Changing a minibinder against a short-chain dehydrogenase/reductase

The target was the short-chain dehydrogenase/reductase SDR from a Synergistaceae bacterium, or possibly one domain of it.

Target sequence: MLYVVFKGGENAVSYCAAKGGVWNLTRAMAIDHGAQNIRVNCVCPGDIDTPLLRSECAQLGLDEKKFLAKCADGPLNRIGTPIDVAKAVFFYASDMSMWVTGSNLVVDGGGLA

Starting binder, 76 residues: SIEERRRALGEVAGELPELIFENERTRFAFLRDPNTGSLYGLYADDVVIVFTVKSEAQFERIRREMERRLEELAAQ

Computed backbone of the complex, before any changes:
């Protein structure tokens, strides 16, 4: 079994492996329900500025300012927001994605690239 | 949190998704989009699974199947 416990993004391999079960479930559900025209897709966010993220920073004993700066160090030069994720969810829920099912979309500003 | 995700989805969709059910054991919550009827699964306050269900019967069937599969995954 290839998996690890997710720990706030410190281990990219662990992060991807921990989410792999949900990705496989997404694909299985999409296959099982395609005949009913039910689409099933997964949005996998990167670091999103939320109270949960800041709580994790505090629990790890990290300097919040430095931690958030590190979260913003990806190609798009900012930390993500809940709205960034919600827009991807809306794309999957709408007619814009009628030929898209069984997919996983990483929404992380390029942080895992 | 679930509430932050719910609020953000509401801003994009124009109406707050209805929280239907949450399961602390599986870390999964089910939300319903009032406009489209779509089912949103929120895993660990983070990953969102989007189901484009079109009827109450489909919604309930998918929700029950997801709960079953997630319980199996959590047991492993």
């Amino acid at each position: 079994m290839l998996y690890v416990v997710f720990k706030g993004g410190e281990n990219a391999v662990s992060y991807c492996a921990a989410k792999g079960g949900v990705w496989n479930l997404t694909r299985a559900m999409a296959i099982d329900h395609g005949a009913q025209n039910i689409r099933v897709n997964c949005v996998c966010p990167g670091d999103i500025d939320t109270p949960l993220l800041r709580s994790e920073c505090a629990q790890l004993g990290l300097d919040e300012k430095k931690f958030l700066a590190k979260c913003a160090d990806g190609p798009l030069n900012r930390i993500g927001t809940p709205i960034d994720v919600a827009k991807a969810v809306f794309f999957y829920a709408s007619d814009m994605s009628m030929w898209v099912t069984g997919s996983n979309l990483v929404v992380d500003g390029g942080g895992l690239a | 949190s679930i509430e932050e995700r719910r609020r953000a989805l509401g801003e994009v969709a124009g109406e707050l998704p209805e929280l239907i059910f949450e399961n602390e054991r599986t870390r999964f919550a089910f939300l319903r989009d009032p406009n489209t009827g779509s089912l949103y699964g929120l895993y660990a306050d983070d990953v969102v699974i989007v189901f484009t269900v079109k009827s109450e019967a489909q919604f309930e069937r998918i929700r029950r199947e997801m709960e079953r599969r997630l319980e199996e995954l959590a047991a492993q």

All structures and outcomes here came from computer prediction rather than measurement, and real binding may differ.

In step 1, R5M, E11F and V50R, placed in the starting design, shifted predicted binding very unfavorably. The binder's Val50, on its fourth strand, had made a backbone hydrogen bond with the target's Asn41 and rested against Val89, Tyr92 and Ala93. Arg50 kept only Ala93 and brought a positive charge near the target's Arg39, probably a poor trade on a hydrophobic patch. On the binder's first helix, Met5 reached the target's Val85 and Ala86, while Phe11 retained Ile83. The binder also moved, and the starting design remained the running best.

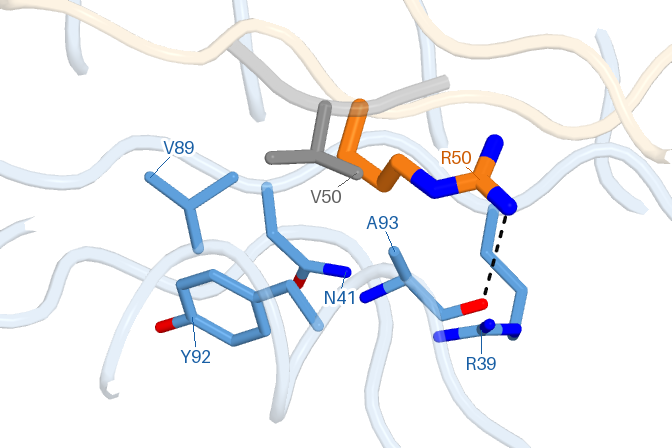
V50R near the target's Arg39, Asn41, Val89, Tyr92 and Ala93, with the old side chain in gray, the new one in orange and target residues in blue. Each close-up shows one of several predicted models, with close polar atoms joined by dashes; only those that persist from model to model count as bonds in the text.

Step 2 introduced T52E and Q58Y, and the computed verdict was impairment. Glu52, on the fourth strand, kept threonine's backbone pairing with the target's Arg39 and added a salt bridge to it, but also came close to the target's Asp95. Tyr58, on the second helix, added contacts with the target's His33 and Gln36, and the binder shifted. Repulsion between the two acids may have outweighed these gains.

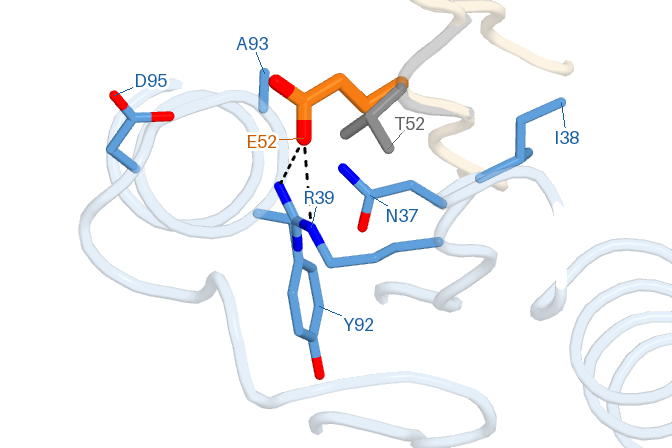
T52E with the target's Arg39, Tyr92, Ala93 and Asp95.

After E65H and R69Q in step 3, the binder was predicted to hold on about as tightly as the running best. Both positions lay on the second helix. His65 kept the hydrogen bond to the target's His33 and removed an acid from beside its Asp32, while Gln69 gave up arginine's salt bridge to Asp32 and its contact with Met29. Relief and loss may have cancelled, and neither change was kept.

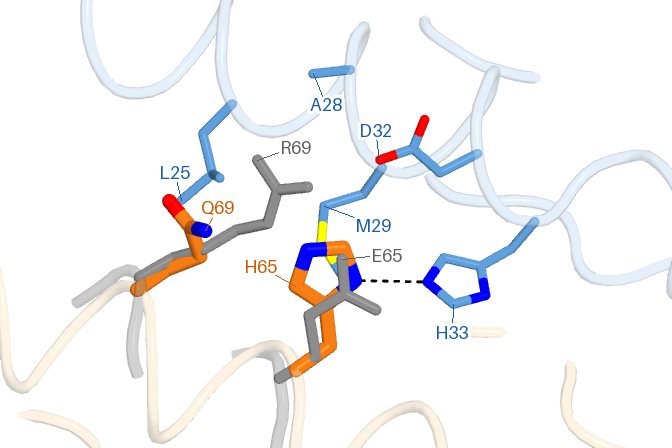
E65H and R69Q facing the target's Leu25, Met29, Asp32 and His33.

In step 4, V12I, V48L and E65P improved predicted binding. Leu48, on the fourth strand, preserved the backbone bond with the target's Val43, but its longer side chain lay against Pro45 and Val85 instead of Val89. Ile12, on the first helix, kept the target's Ile83, Ala86 and Lys87 but left Phe90. Pro65 lost both the His33 bond and the repulsion from Asp32. The binder settled into a different position. A better fit for leucine was plausible, though no change was tested alone, and all three entered the running best.

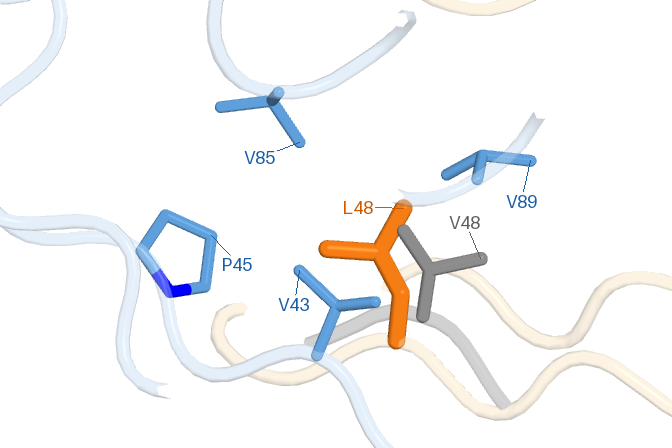
V48L among the target's Val43, Pro45, Val85 and Val89.

The predicted verdict on step 5, L9F and V50N, was greatly reduced binding. Asn50 maintained the backbone pairing and the contact with the target's Tyr92, but lost Val89 and Ala93. Phe9, on the first helix, still reached the target's Val89 but no longer Ala86. Both changes thinned the coverage of the same target helix, and a polar amide probably suited that greasy surface poorly.

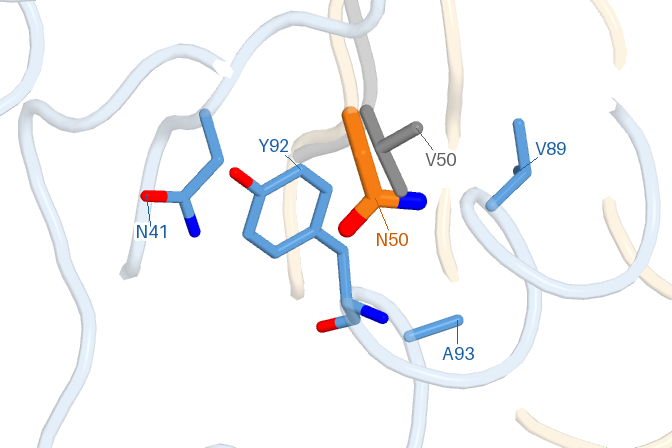
V50N with the target's Asn41, Val89, Tyr92 and Ala93.

Step 6 brought E4Q and I62Q, and the modelled consequence was much weaker binding. Ile62, on the second helix, had touched the target's His33 and Ile38, whereas Gln62 kept only His33. Position 4 went from no consistent contact to grazing the target's Pro51, so the lost hydrophobic contact with Ile38 seemed the likelier cause.

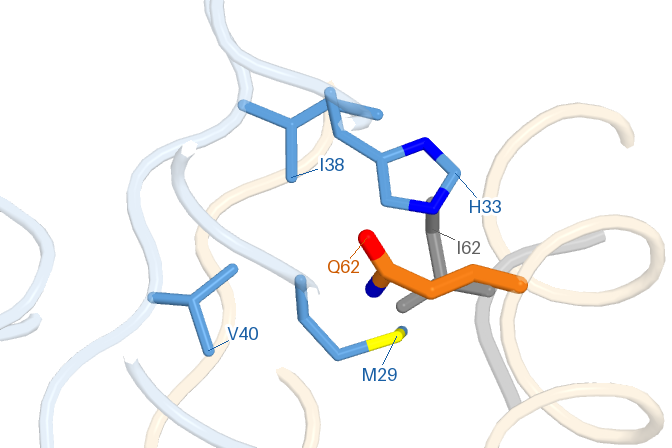
I62Q near the target's Met29, His33, Ile38 and Val40.

D46G, I49V and E72R, placed in the running best in step 7, moved predicted binding sharply in the wrong direction. Ile49, on the fourth strand, had rested on the target's Val22, and the shorter valine only brushed it and the surrounding residues. Gly46, in the loop before that strand, lost aspartate's contact with the target's Met1. Position 72 made no lasting contact either way. A less filled interface or a floppier loop could have been responsible.

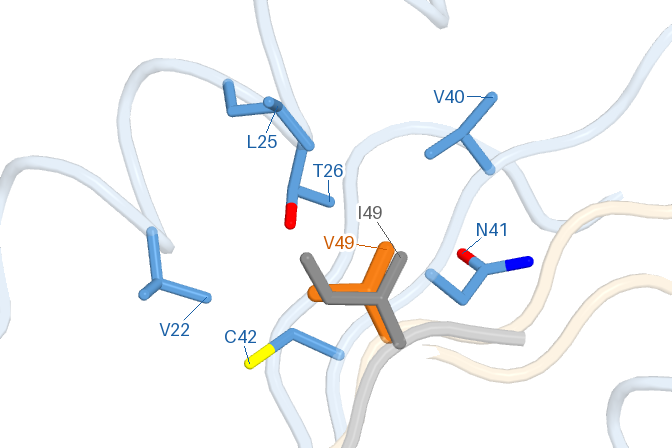
I49V amid the target's Val22, Leu25, Thr26, Val40, Asn41 and Cys42.

With L48M and L73R introduced in step 8, the computed verdict was severe impairment. Met48 kept the backbone bond but exchanged the target's Pro45 and Val85 for Val89. On the second helix, Leu73 had covered the target's Gly21 and Val22. Arg73 touched Val22 and Leu25 instead and approached Lys19, where the like charges presumably repelled each other.

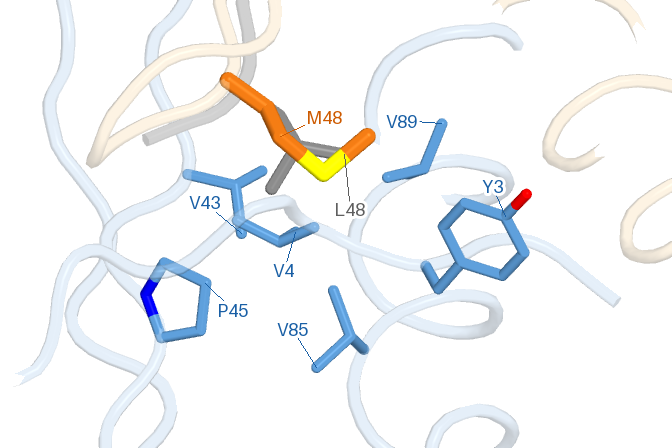
L48M with the target's Val43, Pro45, Val85 and Val89.

After L48I and L70F in step 9, the binder was expected to hold on far more loosely than the running best. Ile48, like valine and methionine before it, touched the target's Val89 rather than Pro45 and Val85, suggesting that leucine's shape mattered as well as its hydrophobicity. The second helix could also have been at fault, since Phe70 traded the target's Leu25 for Met29 and the binder's Leu73 lost Gly21.

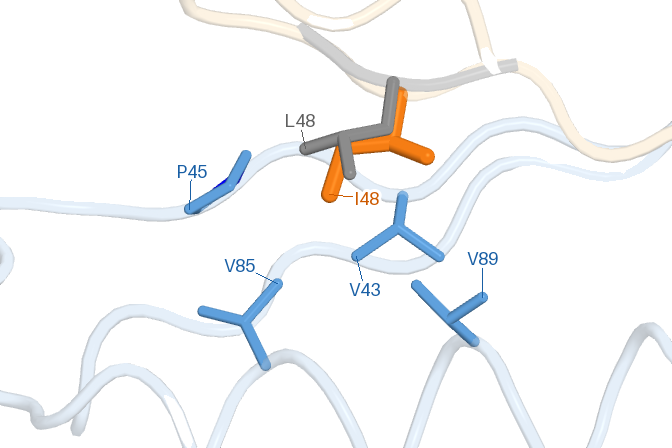
L48I beside the target's Val43, Pro45, Val85 and Val89.

In step 10, L42Q and D46N greatly weakened predicted binding. Leu42, on the third strand, had only skimmed the target's Val89, and Gln42 made no reliable contact. Asn46 lost the target's Met1. The binder shifted, with its Val47 leaving the target's Cys44 and its Leu48 leaving Val85. The small direct losses hardly explained so large a drop, but the loosening along the fourth strand might have.

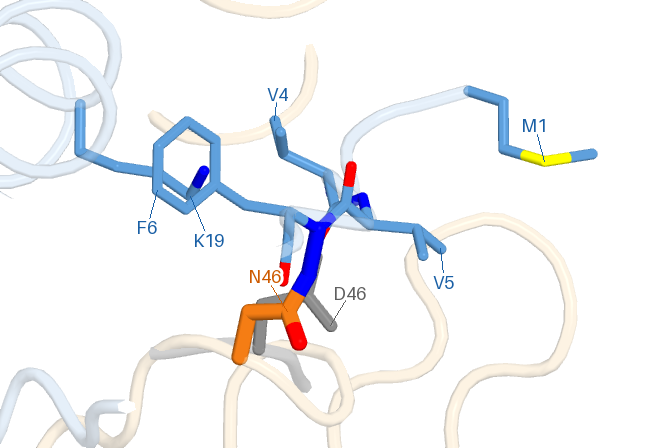
D46N near the target's Met1, Val4, Val5, Phe6 and Lys19.

The computed verdict on E11D, V50I and F51H in step 11 was drastically reduced binding. The variant could not be placed reliably on the target, so its contacts were unknown. Previously, the binder's Glu11 had touched the target's Ile83, Val50 had covered Val89, Tyr92 and Ala93, and Phe51 had leaned on Val40. Isoleucine may have crowded its site, or the more polar histidine may have been a poor substitute for phenylalanine in the middle of the interface.

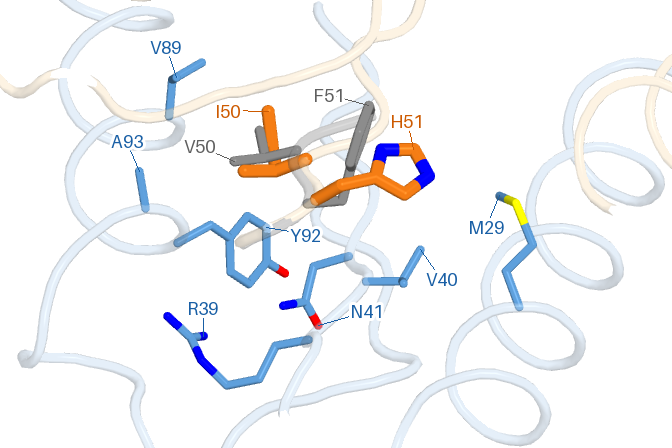
V50I and F51H with the target's Asn41, Val40, Val89, Tyr92 and Ala93.

Step 12 combined V47I, F51H and P65L, with much weaker binding as the predicted consequence. Val47, on the fourth strand, had faced the target's Lys19, Val22 and Cys44. Ile47 instead took over Leu48's backbone bond with the target's Val43 and touched Val89, while His51 left Val40 and paired with Arg39. The strand appeared to have slipped by one residue, which cost Leu48 its contacts with Pro45 and Val85. Leu65 only grazed the target's His33.

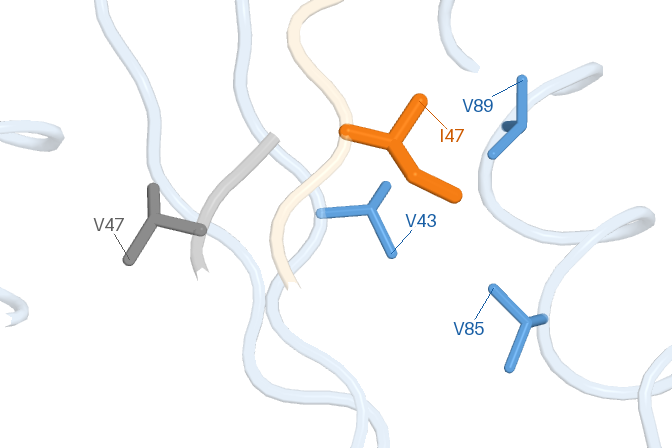
V47I with the target's Val43, Val85 and Val89, the old binder overlaid on the new pose.

Placed in the running best in step 13, V50S and T52E shifted modelled binding very unfavorably. Again no trustworthy arrangement of the complex emerged. The original binder residues had both paired with the target's backbone, at Asn41 and Arg39 respectively. Serine was probably too small and polar to stand in for valine, and glutamate may have faced the same trouble with the target's Asp95 as in step 2.

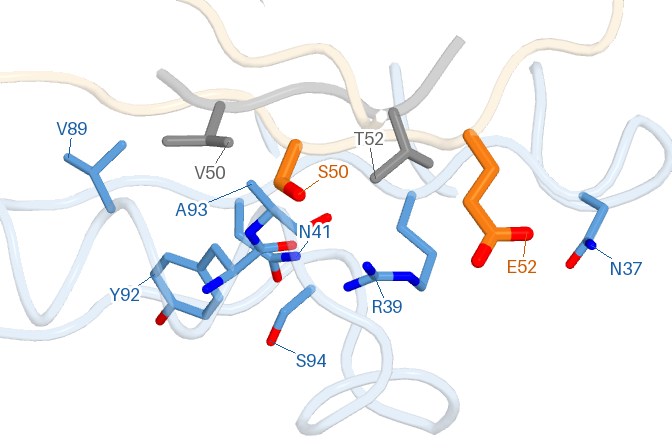
V50S and T52E near the target's Arg39, Asn41, Val89, Tyr92 and Ala93, the variant overlaid on the earlier design's pose.

When R5Y and P65E were introduced in step 14, the predicted verdict was improvement. Arg5 had made only glancing contact with the target's Val85, whereas Tyr5 lay against both Pro82 and Val85, a nonpolar surface likely to suit an aromatic ring. Glu65 restored the starting residue, along with its contact with the target's Met29 and its hydrogen bond to His33, despite the nearby Asp32. Removing proline may also have steadied the helix. Either change could have helped, and both were carried forward.

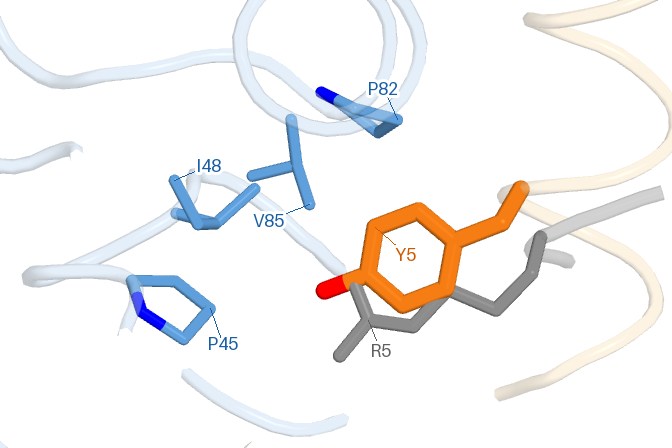
R5Y with the target's Pro45, Ile48, Pro82 and Val85.

After Y5I, I62S and E65Y in step 15, the binder was predicted to grip far more loosely than the running best. Ile5 kept the target's Val85 but lost Pro82. Ser62 hydrogen-bonded to the target's His33 but lost Ile38, as glutamine had. Tyr65 touched the target's Met29 and His33 and hydrogen-bonded to Asp32. The new polar contacts apparently did not make up for the lost packing, which included the binder's Ile49 leaving the target's Val22.

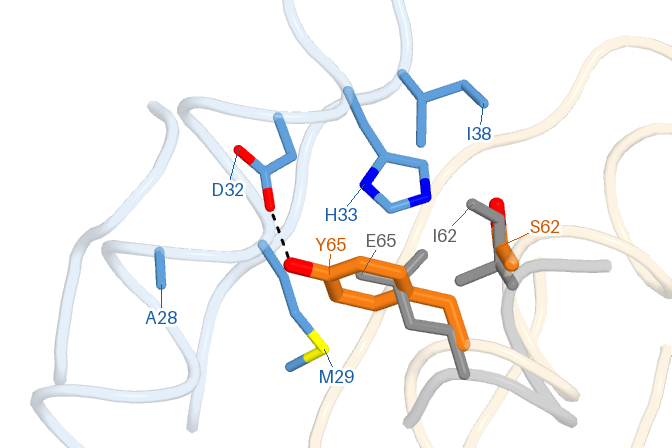
E65Y and I62S facing the target's Met29, Asp32, His33 and Ile38.

In step 16, A8M, D46R and L73F greatly weakened computed binding. Met8, on the first helix, touched the target's Pro82 and Ile83 just as alanine had. Arg46 replaced a hydrogen bond to the target's Met1 backbone with contacts to Met1 and Tyr3 and a salt bridge to Glu56. Phe73 traded the target's Val22 for Ala18. The larger side chains may have displaced their neighbors, since the binder's Tyr5 lost Pro82 and its Val47 lost Lys19.

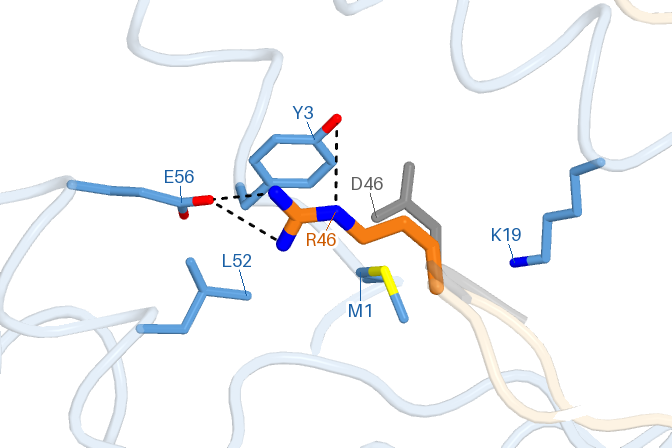
D46R with the target's Met1, Tyr3, Lys19 and Glu56.

The best design overall came from step 14. It differed from the start by R5Y, V12I and V48L, and was predicted to bind far better, with a confidently modelled interface.

Final sequence: SIEEYRRALGEIAGELPELIFENERTRFAFLRDPNTGSLYGLYADDVLIVFTVKSEAQFERIRREMERRLEELAAQ

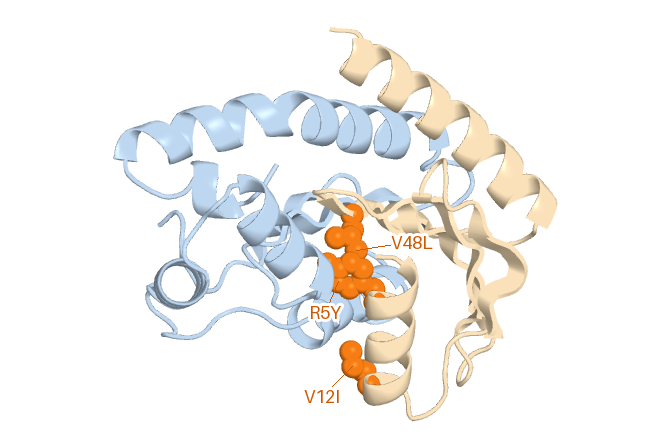
The whole final complex, with the target in pale blue, the binder in pale orange and side chains that differ from the start as orange spheres.

For this target, the predictions favored a binder strand paired in register with the target's backbone, with Leu48 opposite Val43, Val50 opposite Asn41 and Thr52 opposite Arg39. The preferred side chains there were hydrophobic and closely fitted: Leu48 for the target's Pro45 and Val85, Val50 for Val89, Tyr92 and Ala93, Val47 and Ile49 for Val22, and Phe51 for Val40. Asp46 was retained in the preceding loop, where every variant replacing it fared much worse.

On one flank, the predictions favored an aromatic Tyr5 over the target's Pro82 and Val85, with a small Ala8 and aliphatic Leu9 and Ile12 along the same target helix. On the other, they favored hydrophobic Ile62, Leu70 and Leu73 against the target's Ile38, Leu25 and Val22 respectively, with more tolerance at binder positions 65 and 69. They argued against polar residues at binder positions 50, 51 and 62, like charges beside the target's Lys19, Arg39 or Asp95, and giving up packing for an extra salt bridge. Because changes always came in groups, each single-position preference remained an inference.